Side-chain requirements of a minibinder against ClpS

A binder for this site on the ATP-dependent Clp protease adapter protein ClpS has to meet a chemically mixed surface. Nonpolar side chains lie among acidic and basic ones, and beside the helices runs a loop whose backbone offers hydrogen bonds. Covering such a surface displaces water, which is favorable over nonpolar groups but costly wherever a polar group is left without a partner. This balance was examined in a series of variants of a 94-residue minibinder. All structures and outcomes were computed, and no measurement of affinity supports them.

Target sequence: MHASSQIRLTFNQDHPAEHEDDSSGIAVQESKPALQAPPMYKVVLFNDDYTPMDFVVEVLETFFGMNRELATKIMLTVHTEGRAVCGVYTRDIAETKAMQVNQYARESQHPLLCEIEKDG

Starting binder sequence: SPEIRRLHRLFDELAKAMVRPEIPVSRENTLEFLEIVLRTAGDEAERRAARAHMDRVRRAGSAEELREALMNVRLAIVSGELRPPGLFKLGAGQ

Structure prediction before any mutation:
Amino acid sequence: MHASSQIRLTFNQDHPAEHEDDSSGIAVQESKPALQAPPMYKVVLFNDDYTPMDFVVEVLETFFGMNRELATKIMLTVHTEGRAVCGVYTRDIAETKAMQVNQYARESQHPLLCEIEKDG
Amino acid sequence: SPEIRRLHRLFDELAKAMVRPEIPVSRENTLEFLEIVLRTAGDEAERRAARAHMDRVRRAGSAEELREALMNVRLAIVSGELRPPGLFKLGAGQ
């Protein structure tokens, strides 16, 4: 595991939430472990005909910590593919990222759309 | 115009090469893109930049060097050093 204060594409905190029945006859529940993986969410940008390309690069640098080269590649992916994943986070973090991007875009008078999608 | 439409098709094809690693960068298409930028340049600084990028593309001696030269062209567009007509907006040329 690496720098834990940074939000990465994946959080290696949890696994699929699935309840396993322990048939040993003892129903003692231990403290809530970090063994359950929370659902992860993609933060996705969508193409449009009005948002400036340099604004998208700025958004990717500012809110997703990309350097200029990576941000330019992701912007071009939005252009060519219609959408691109900017990162993968827990639900609360992904929602915050999308809200921040959308708010910044609207304050800058651009229709850029950022939404989250369940990963997997 | 036909030239502007060609510029936009070249932009889109070159953008695909940058985002899809299996697509090689075409030197010929990169130079044609830059020739149109040079012809449509609004000032001498843009013309000098376009010519400098063309020289780098011509001198690229490997697929890696050519991809780097194209990335530098894209960065120049983002910064406003190169201003290809109608390629300012995210969905331009689609």
């Amino acid at each position: 595991m690496h720098a834990s204060s940074q939000i990465r594409l994946t959080f290696n905190q949890d696994h699929p939430a699935e309840h396993e029945d322990d048939s040993s006859g003892i129903a003692v529940q231990e403290s809530k472990p970090a063994l359950q993986a929370p659902p992860m969410y993609k933060v996705v940008l969508f193409n449009d005909d009005y948002t400036p390309m340099d604004f998208v690069v700025e958004v990717l640098e500012t809110f997703f910590g990309m350097n200029r080269e990576l941000a330019t590649k992701i912007m071009l992916t939005v252009h060519t593919e219609g959408r691109a994943v900017c990162g993968v986070y827990t639900r609360d973090i992904a929602e915050t990222k999308a809200m921040q991007v959308n708010q910044y875009a609207r304050e800058s008078q651009h229709p850029l759309l950022c939404e989250i999608e369940k990963d997997g | 115009s036909p030239e502007i439409r060609r510029l936009h098709r070249l932009f889109d094809e070159l953008a695909k090469a940058m985002v899809r690693p299996e697509i090689p960068v075409s030197r010929e298409n990169t130079l044609e893109f830059l020739e149109i930028v040079l012809r449509t340049a609004g000032d001498e600084a843009e013309r000098r930049a376009a010519r400098a990028h063309m020289d780098r593309v011509r001198r690229a001696g490997s697929a890696e060097e050519l991809r780097e030269a194209l990335m530098n062209v894209r960065l120049a567009i983002v910064s406003g050093e190169l201003r290809p007509p109608g390629l300012f907006k995210l969905g331009a040329g689609q």

In the starting model, binder helices 1 and 4 lay against the target's helices, while the binder's C-terminal loop followed the target segment from N47 to M53. Each variant was made from the best design so far, initially the starting binder, and its mutations were carried forward only if it ranked higher.

The first variant combined R20K and V78L. Binder R20, in a loop, had formed a salt bridge with target E81, and binder V78, in helix 4, had rested against target D54 and V57. This binder was predicted to be far weaker than the starting design. No reliable binding mode emerged. The shorter lysine may have missed the salt bridge, or the larger leucine may have crowded the target, but the effects were not separated.

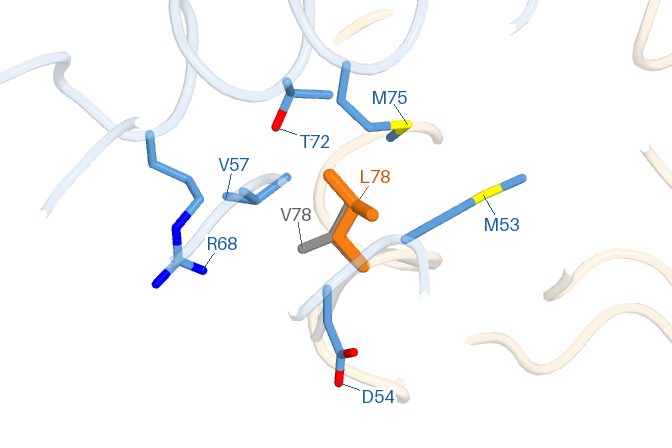
V78L overlaid on the earlier pose near target D54 and V57, with the old side chain gray, the new one orange and target residues blue. Here and below, any dashes link polar atoms that lie close in one sampled model; some don't hold up in repeat predictions, and the text doesn't count them.

A15S added a hydroxyl to a helix 1 alanine that had grazed target L76, H79 and T80. Predicted recognition of ClpS was far poorer than in the starting design. The complex could not be modelled with confidence, possibly because this confined position tolerated little beyond a methyl group.

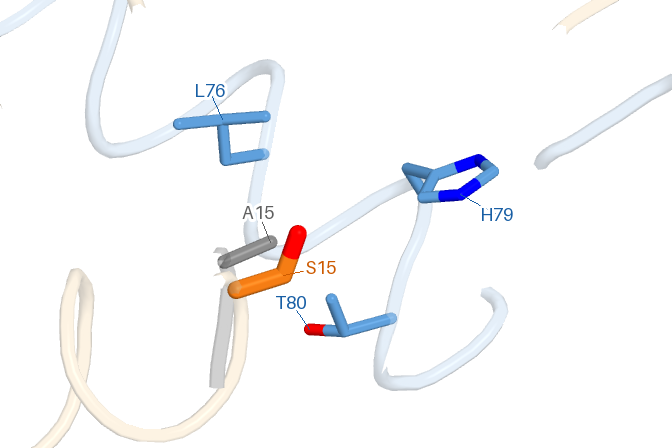
A15S beside target L76, H79 and T80.

F88E and K89R changed neighbors in the C-terminal loop. F88 had shared a backbone hydrogen bond with target M53, while K89 had lain against target Y50 and bonded to its backbone. Together, the mutations were predicted to make the binder hold far more tightly, and both were carried forward. Those contacts persisted, and R89 also reached target P52. Broader packing by arginine, or better solvation of glutamate than of a largely unengaged aromatic ring, could have contributed, but neither mutation was tested alone.

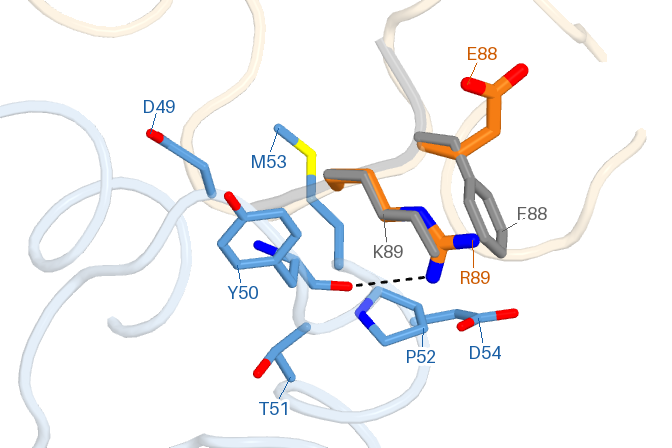
F88E and K89R along the target segment from D49 to D54.

R89M replaced the new arginine, which had touched target Y50 and P52. The variant was predicted to associate about as readily as the best design so far, so arginine stayed. Methionine covered both residues but lost the hydrogen bond to the Y50 backbone, suggesting that neither this bond nor the positive charge was essential.

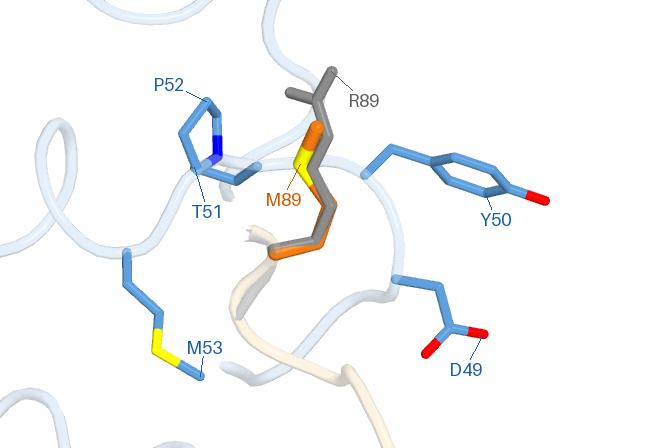
R89M near target Y50 and P52.

R20I, which removed the partner of target E81, came with L90S. Binder loop residue L90 had nestled among target N47, V56, M75 and V78, its backbone bonding to target T51 and H79. Binding was expected to be far weaker than that of the best design so far. No dependable pose was found. Serine probably left a largely nonpolar pocket unfilled, although the lost salt bridge may also have mattered.

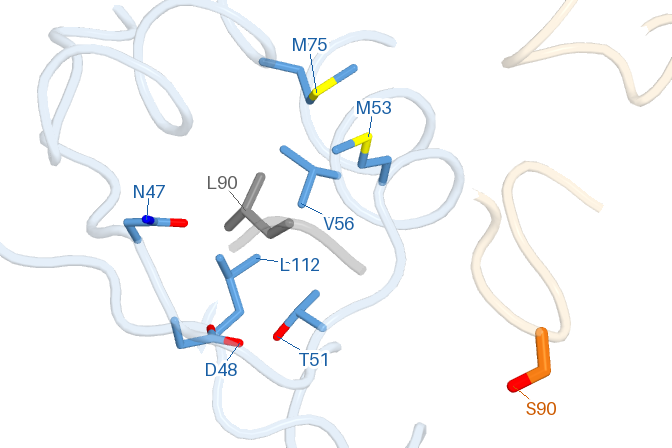
L90S overlaid on the earlier pose among target N47, V56 and M75.

D55E altered a helix 3 residue with no persistent target contact, and M71L a helix 4 residue that had touched target E69. The binder carrying both was comparable in predicted strength to the best design so far and was not retained. L71 met target E69 and K73, and binder V19 gained contact with target T80, apparently to little net effect.

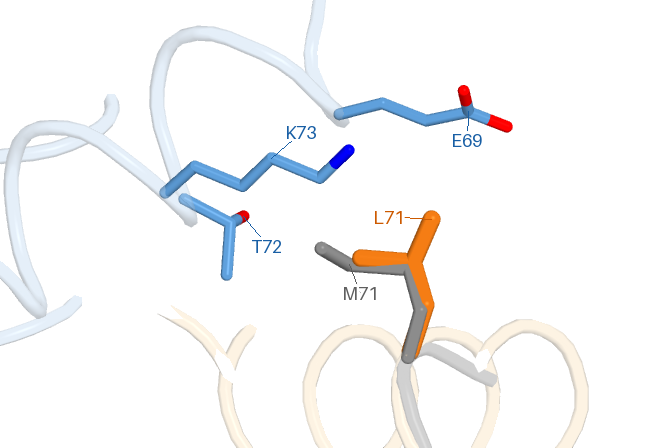
M71L beside target E69, T72 and K73.

G91Y placed an aromatic ring on a loop glycine whose backbone had bonded to that of target D48. In this variant, computed recognition was far poorer than in the best design so far. The binder adopted a different pose, with Y91 against target Y50 and P111 and without the D48 bond. The original arrangement probably depended on glycine's small size or conformational freedom.

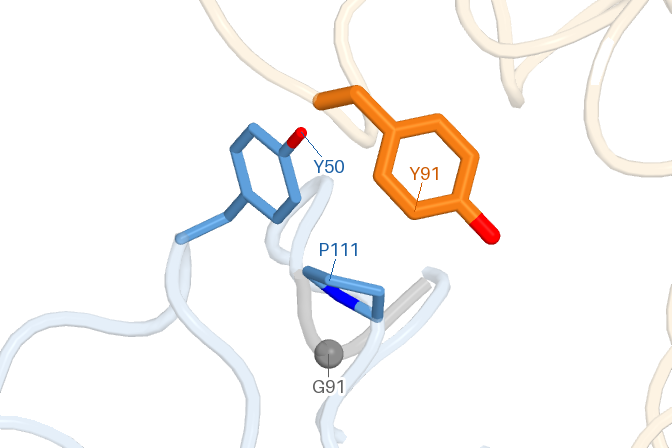
G91Y near target Y50 and P111, with the previous binder overlaid on the new pose.

R89E reversed the charge beside target Y50 and P52, while L90H put an imidazole where leucine had met target V56 and M75. The pair was predicted to loosen the binder's hold greatly. The model gave no trustworthy placement. Polar histidine may have suited the pocket poorly, and glutamate may have been repelled by target D48 and D49.

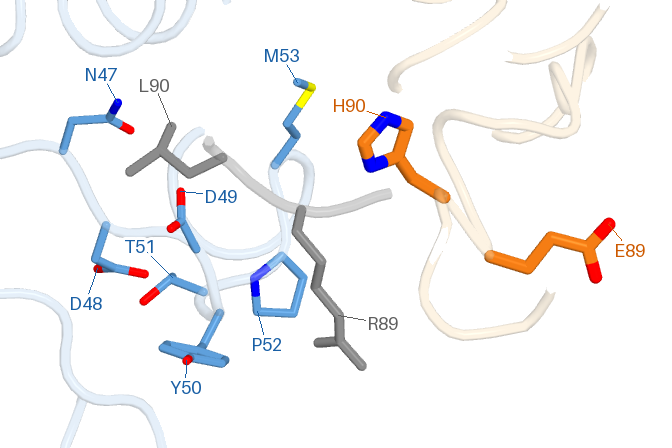
R89E and L90H overlaid on the earlier pose along target N47 to M53.

G91R introduced a long, charged side chain at the glycine paired with target D48. The variant was predicted to associate far less readily than the best design so far. Its pose remained uncertain. Since tyrosine and arginine differ chemically, their shared bulk or reduced backbone freedom seemed the likelier cause.

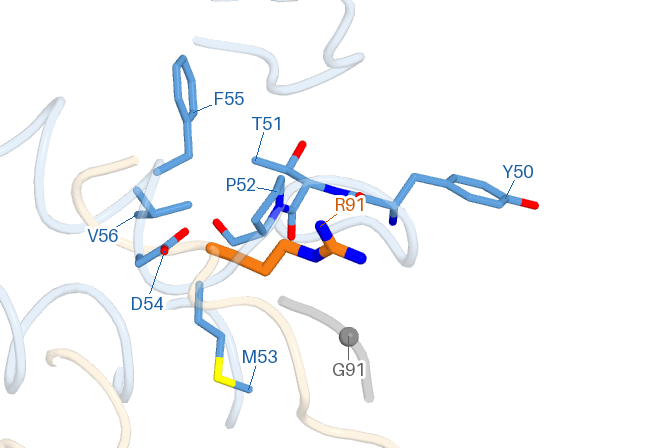
G91R overlaid on the earlier pose near target Y50 to V56.

A15I enlarged the helix 1 alanine lying just within reach of target L76, H79 and T80. Expected binding fell far below that of the best design so far, and no convincing complex formed in the model. With both polar and nonpolar replacements disfavored, lack of room was the simplest inference.

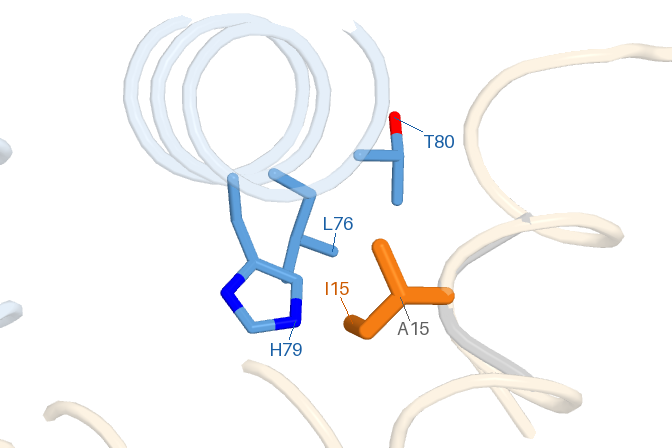
A15I overlaid on the earlier pose beside target L76, H79 and T80.

V78K changed the binder's helix 4 valine, then resting on target V57, and R89Q changed the arginine on target Y50 and P52. The resulting binder was predicted to be much weaker than the best design so far and could not be placed reliably. Because position 89 had tolerated a neutral residue, a long, charged lysine against target V57 was the more plausible cause, though it was not isolated.

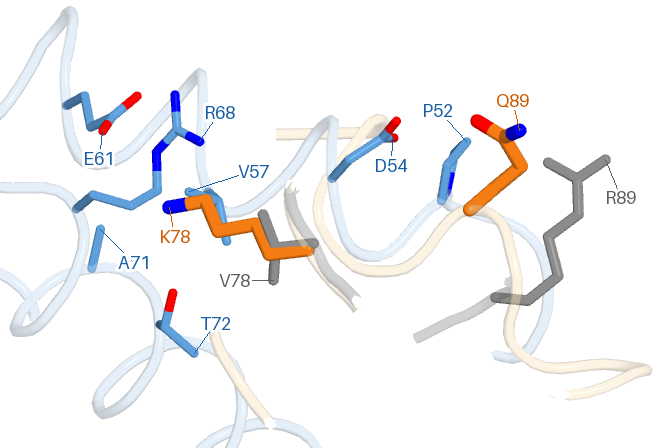
V78K and R89Q overlaid on the earlier pose near target P52, D54, V57 and R68.

L90M and G91R together replaced the leucine in the target pocket and the glycine bonded to target D48. Modelled recognition was far poorer than in the best design so far, with no well-defined interface. G91R alone had already incurred a large penalty, so this variant revealed little about methionine at position 90.

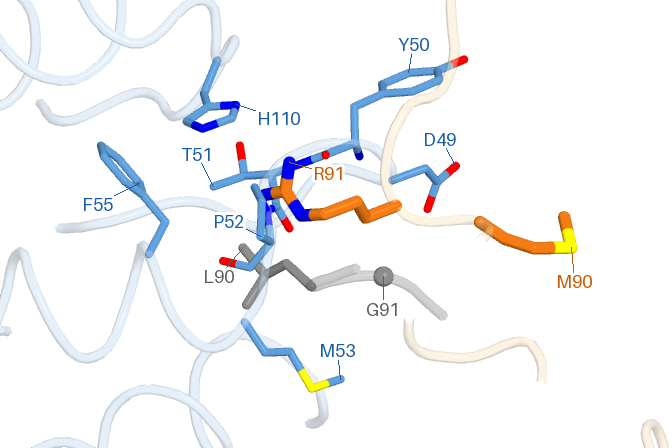
L90M and G91R overlaid on the earlier pose near target D49 to M53 and H110.

L87K introduced a charge at a loop leucine that had only brushed target M53. The mutation was predicted to make the binder hold far less tightly, and no credible pose resulted. So slight a contact did not explain the loss; the leucine may instead have helped to position the binder's own loop.

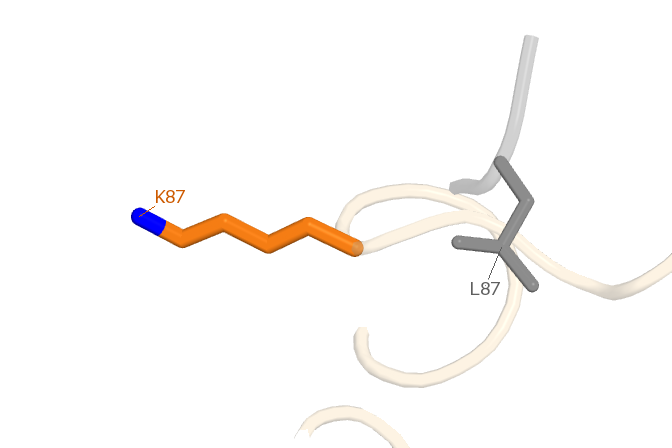
L87K overlaid on the earlier pose, with no target residue near enough to be drawn.

R20E reversed the charge facing target E81, and L90W substituted a large indole for the pocket leucine. This variant was computed to associate far less readily than the best design so far. Its binding geometry was unresolved. Repulsion between the glutamates and overfilling of the pocket were both reasonable explanations.

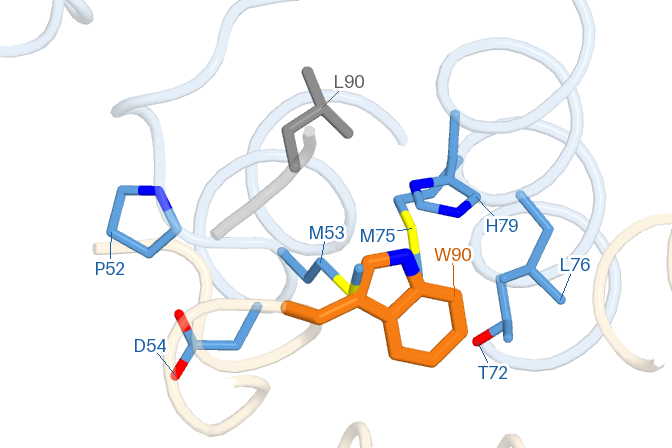
L90W overlaid on the earlier pose near target M53, M75 and H79.

K16L replaced a helix 1 lysine that had leaned on target T80. Binding was expected to be much weaker than for the best design so far, and the model settled on no clear arrangement. A branched, nonpolar side chain may have been ill suited to the polar surface around target T80 and E81.

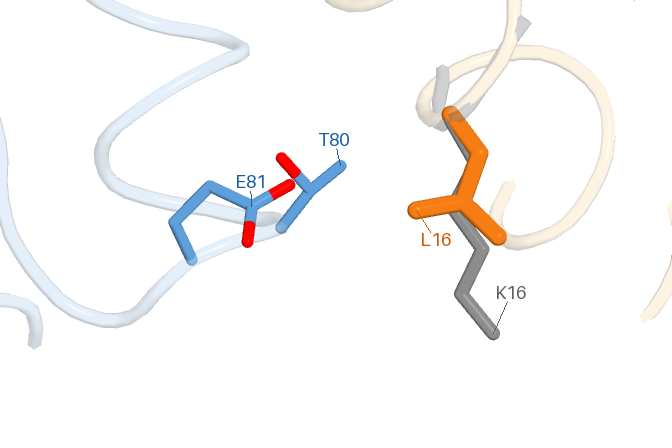
K16L overlaid on the earlier pose beside target T80 and E81.

R74F exchanged a helix 4 arginine, which had lain against target L76, for an aromatic residue. This binder was predicted to be stronger than the best design so far, and the mutation was carried forward with F88E and K89R. F74 kept the L76 contact, while binder M71 and L75 both gained contact with target T72. A nonpolar ring probably complemented the target leucine better than a charged group and may have let the helix settle closer.

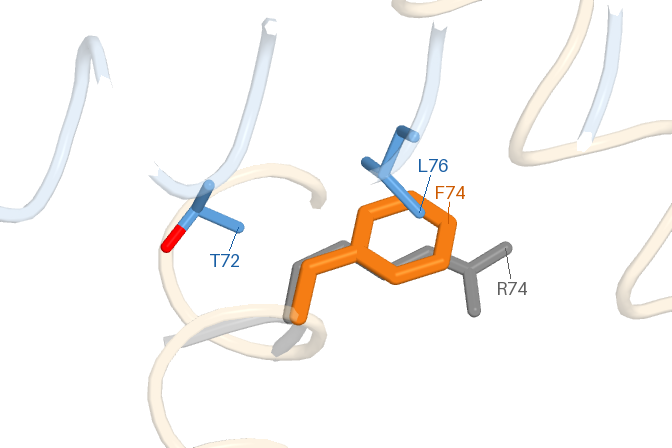
R74F beside target T72 and L76.

A92H enlarged a loop alanine in marginal contact with target H79. Predicted recognition was about equal to that of the best design so far, and alanine was kept. H92 lay against H79 and binder R89 reached target D49, but binder Q94 lost its packing and hydrogen bonds with H79. The gains and losses appeared to cancel.

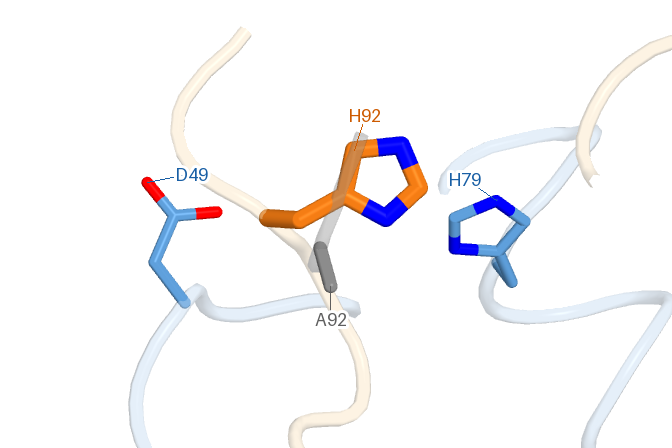
A92H near target D49 and H79.

K16S shortened the lysine on target T80, and R89N shortened the arginine on target Y50 and P52. The pair was predicted to leave the binder holding about as tightly as before and was not adopted. S16 scarcely reached T80, while N89 met target Y50 and T51 and bonded to the backbone of target D49. Unless the mutations offset each other, lysine was dispensable, and the K16L penalty more likely reflected the leucine introduced.

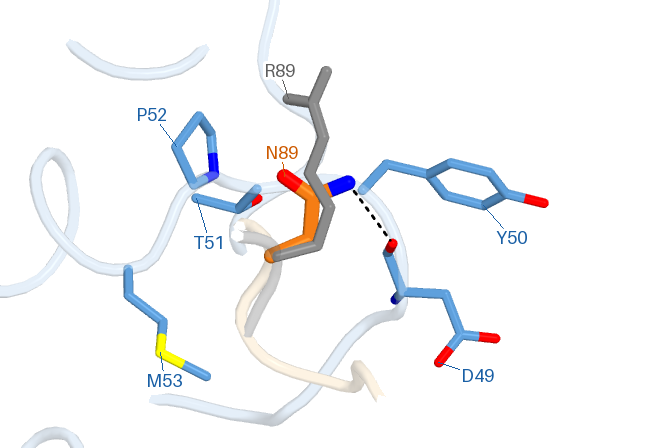
R89N near target D49, Y50 and T51.

L75M altered a helix 4 leucine touching target R68 and T72, and A92P constrained the loop alanine near target H79. The variant was predicted to associate about as readily as the best design so far, which remained in place. Binder M75 added target E69, binder M71 added target K73, and P92 skimmed target N47, D49 and H79. Binder Q94 again lost its interactions with H79, perhaps offsetting the extra packing.

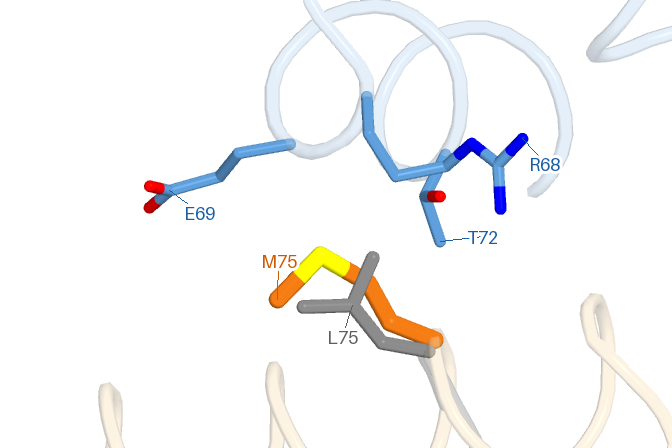
L75M beside target R68, E69 and T72.

The best design overall carried R74F, F88E and K89R. It ranked far above the starting binder in predicted binding, and its interface was modelled with confidence.

Final binder sequence: SPEIRRLHRLFDELAKAMVRPEIPVSRENTLEFLEIVLRTAGDEAERRAARAHMDRVRRAGSAEELREALMNVFLAIVSGELRPPGLERLGAGQ

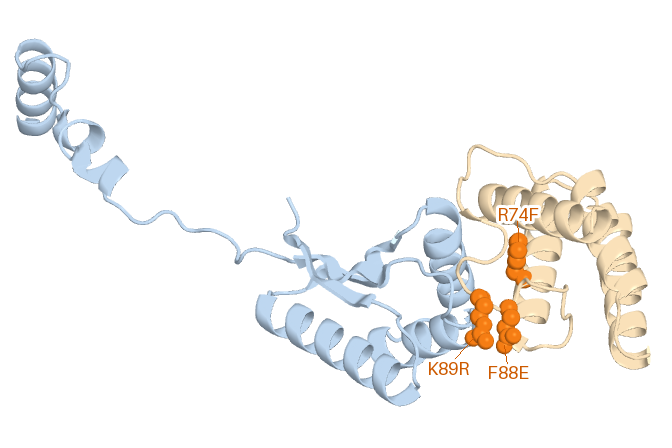
The final complex, with ClpS pale blue, the binder pale orange and the side chains introduced by R74F, F88E and K89R as orange spheres.

Taken together, the predictions favored a binder loop that paired its backbone with target D48, T51 and M53, placed L90 in the pocket lined by target V56, M75 and V78, and kept glycine at position 91. Every replacement of L90 fared poorly, although each came with a second mutation. E88 with R89 was the preferred pair, yet position 89 also accepted methionine or, alongside K16S, asparagine, both of which kept contact with target Y50.

On the binder's helices, the predictions favored nonpolar coverage of target L76 by M18, V19 and F74, a small alanine at position 15 and a polar residue at 16. The best design also kept F11 against target M53 and H79, binder V78 against target V57, and R20 paired with target E81, although none was tested alone. Added contacts at binder positions 71, 75 and 92 brought no net predicted gain. The changes to avoid, according to the models, were bulk at 91, anything larger than alanine at 15, leucine at 16, lysine at 87 and, less certainly, larger residues at 78 and polar or oversized ones at 90.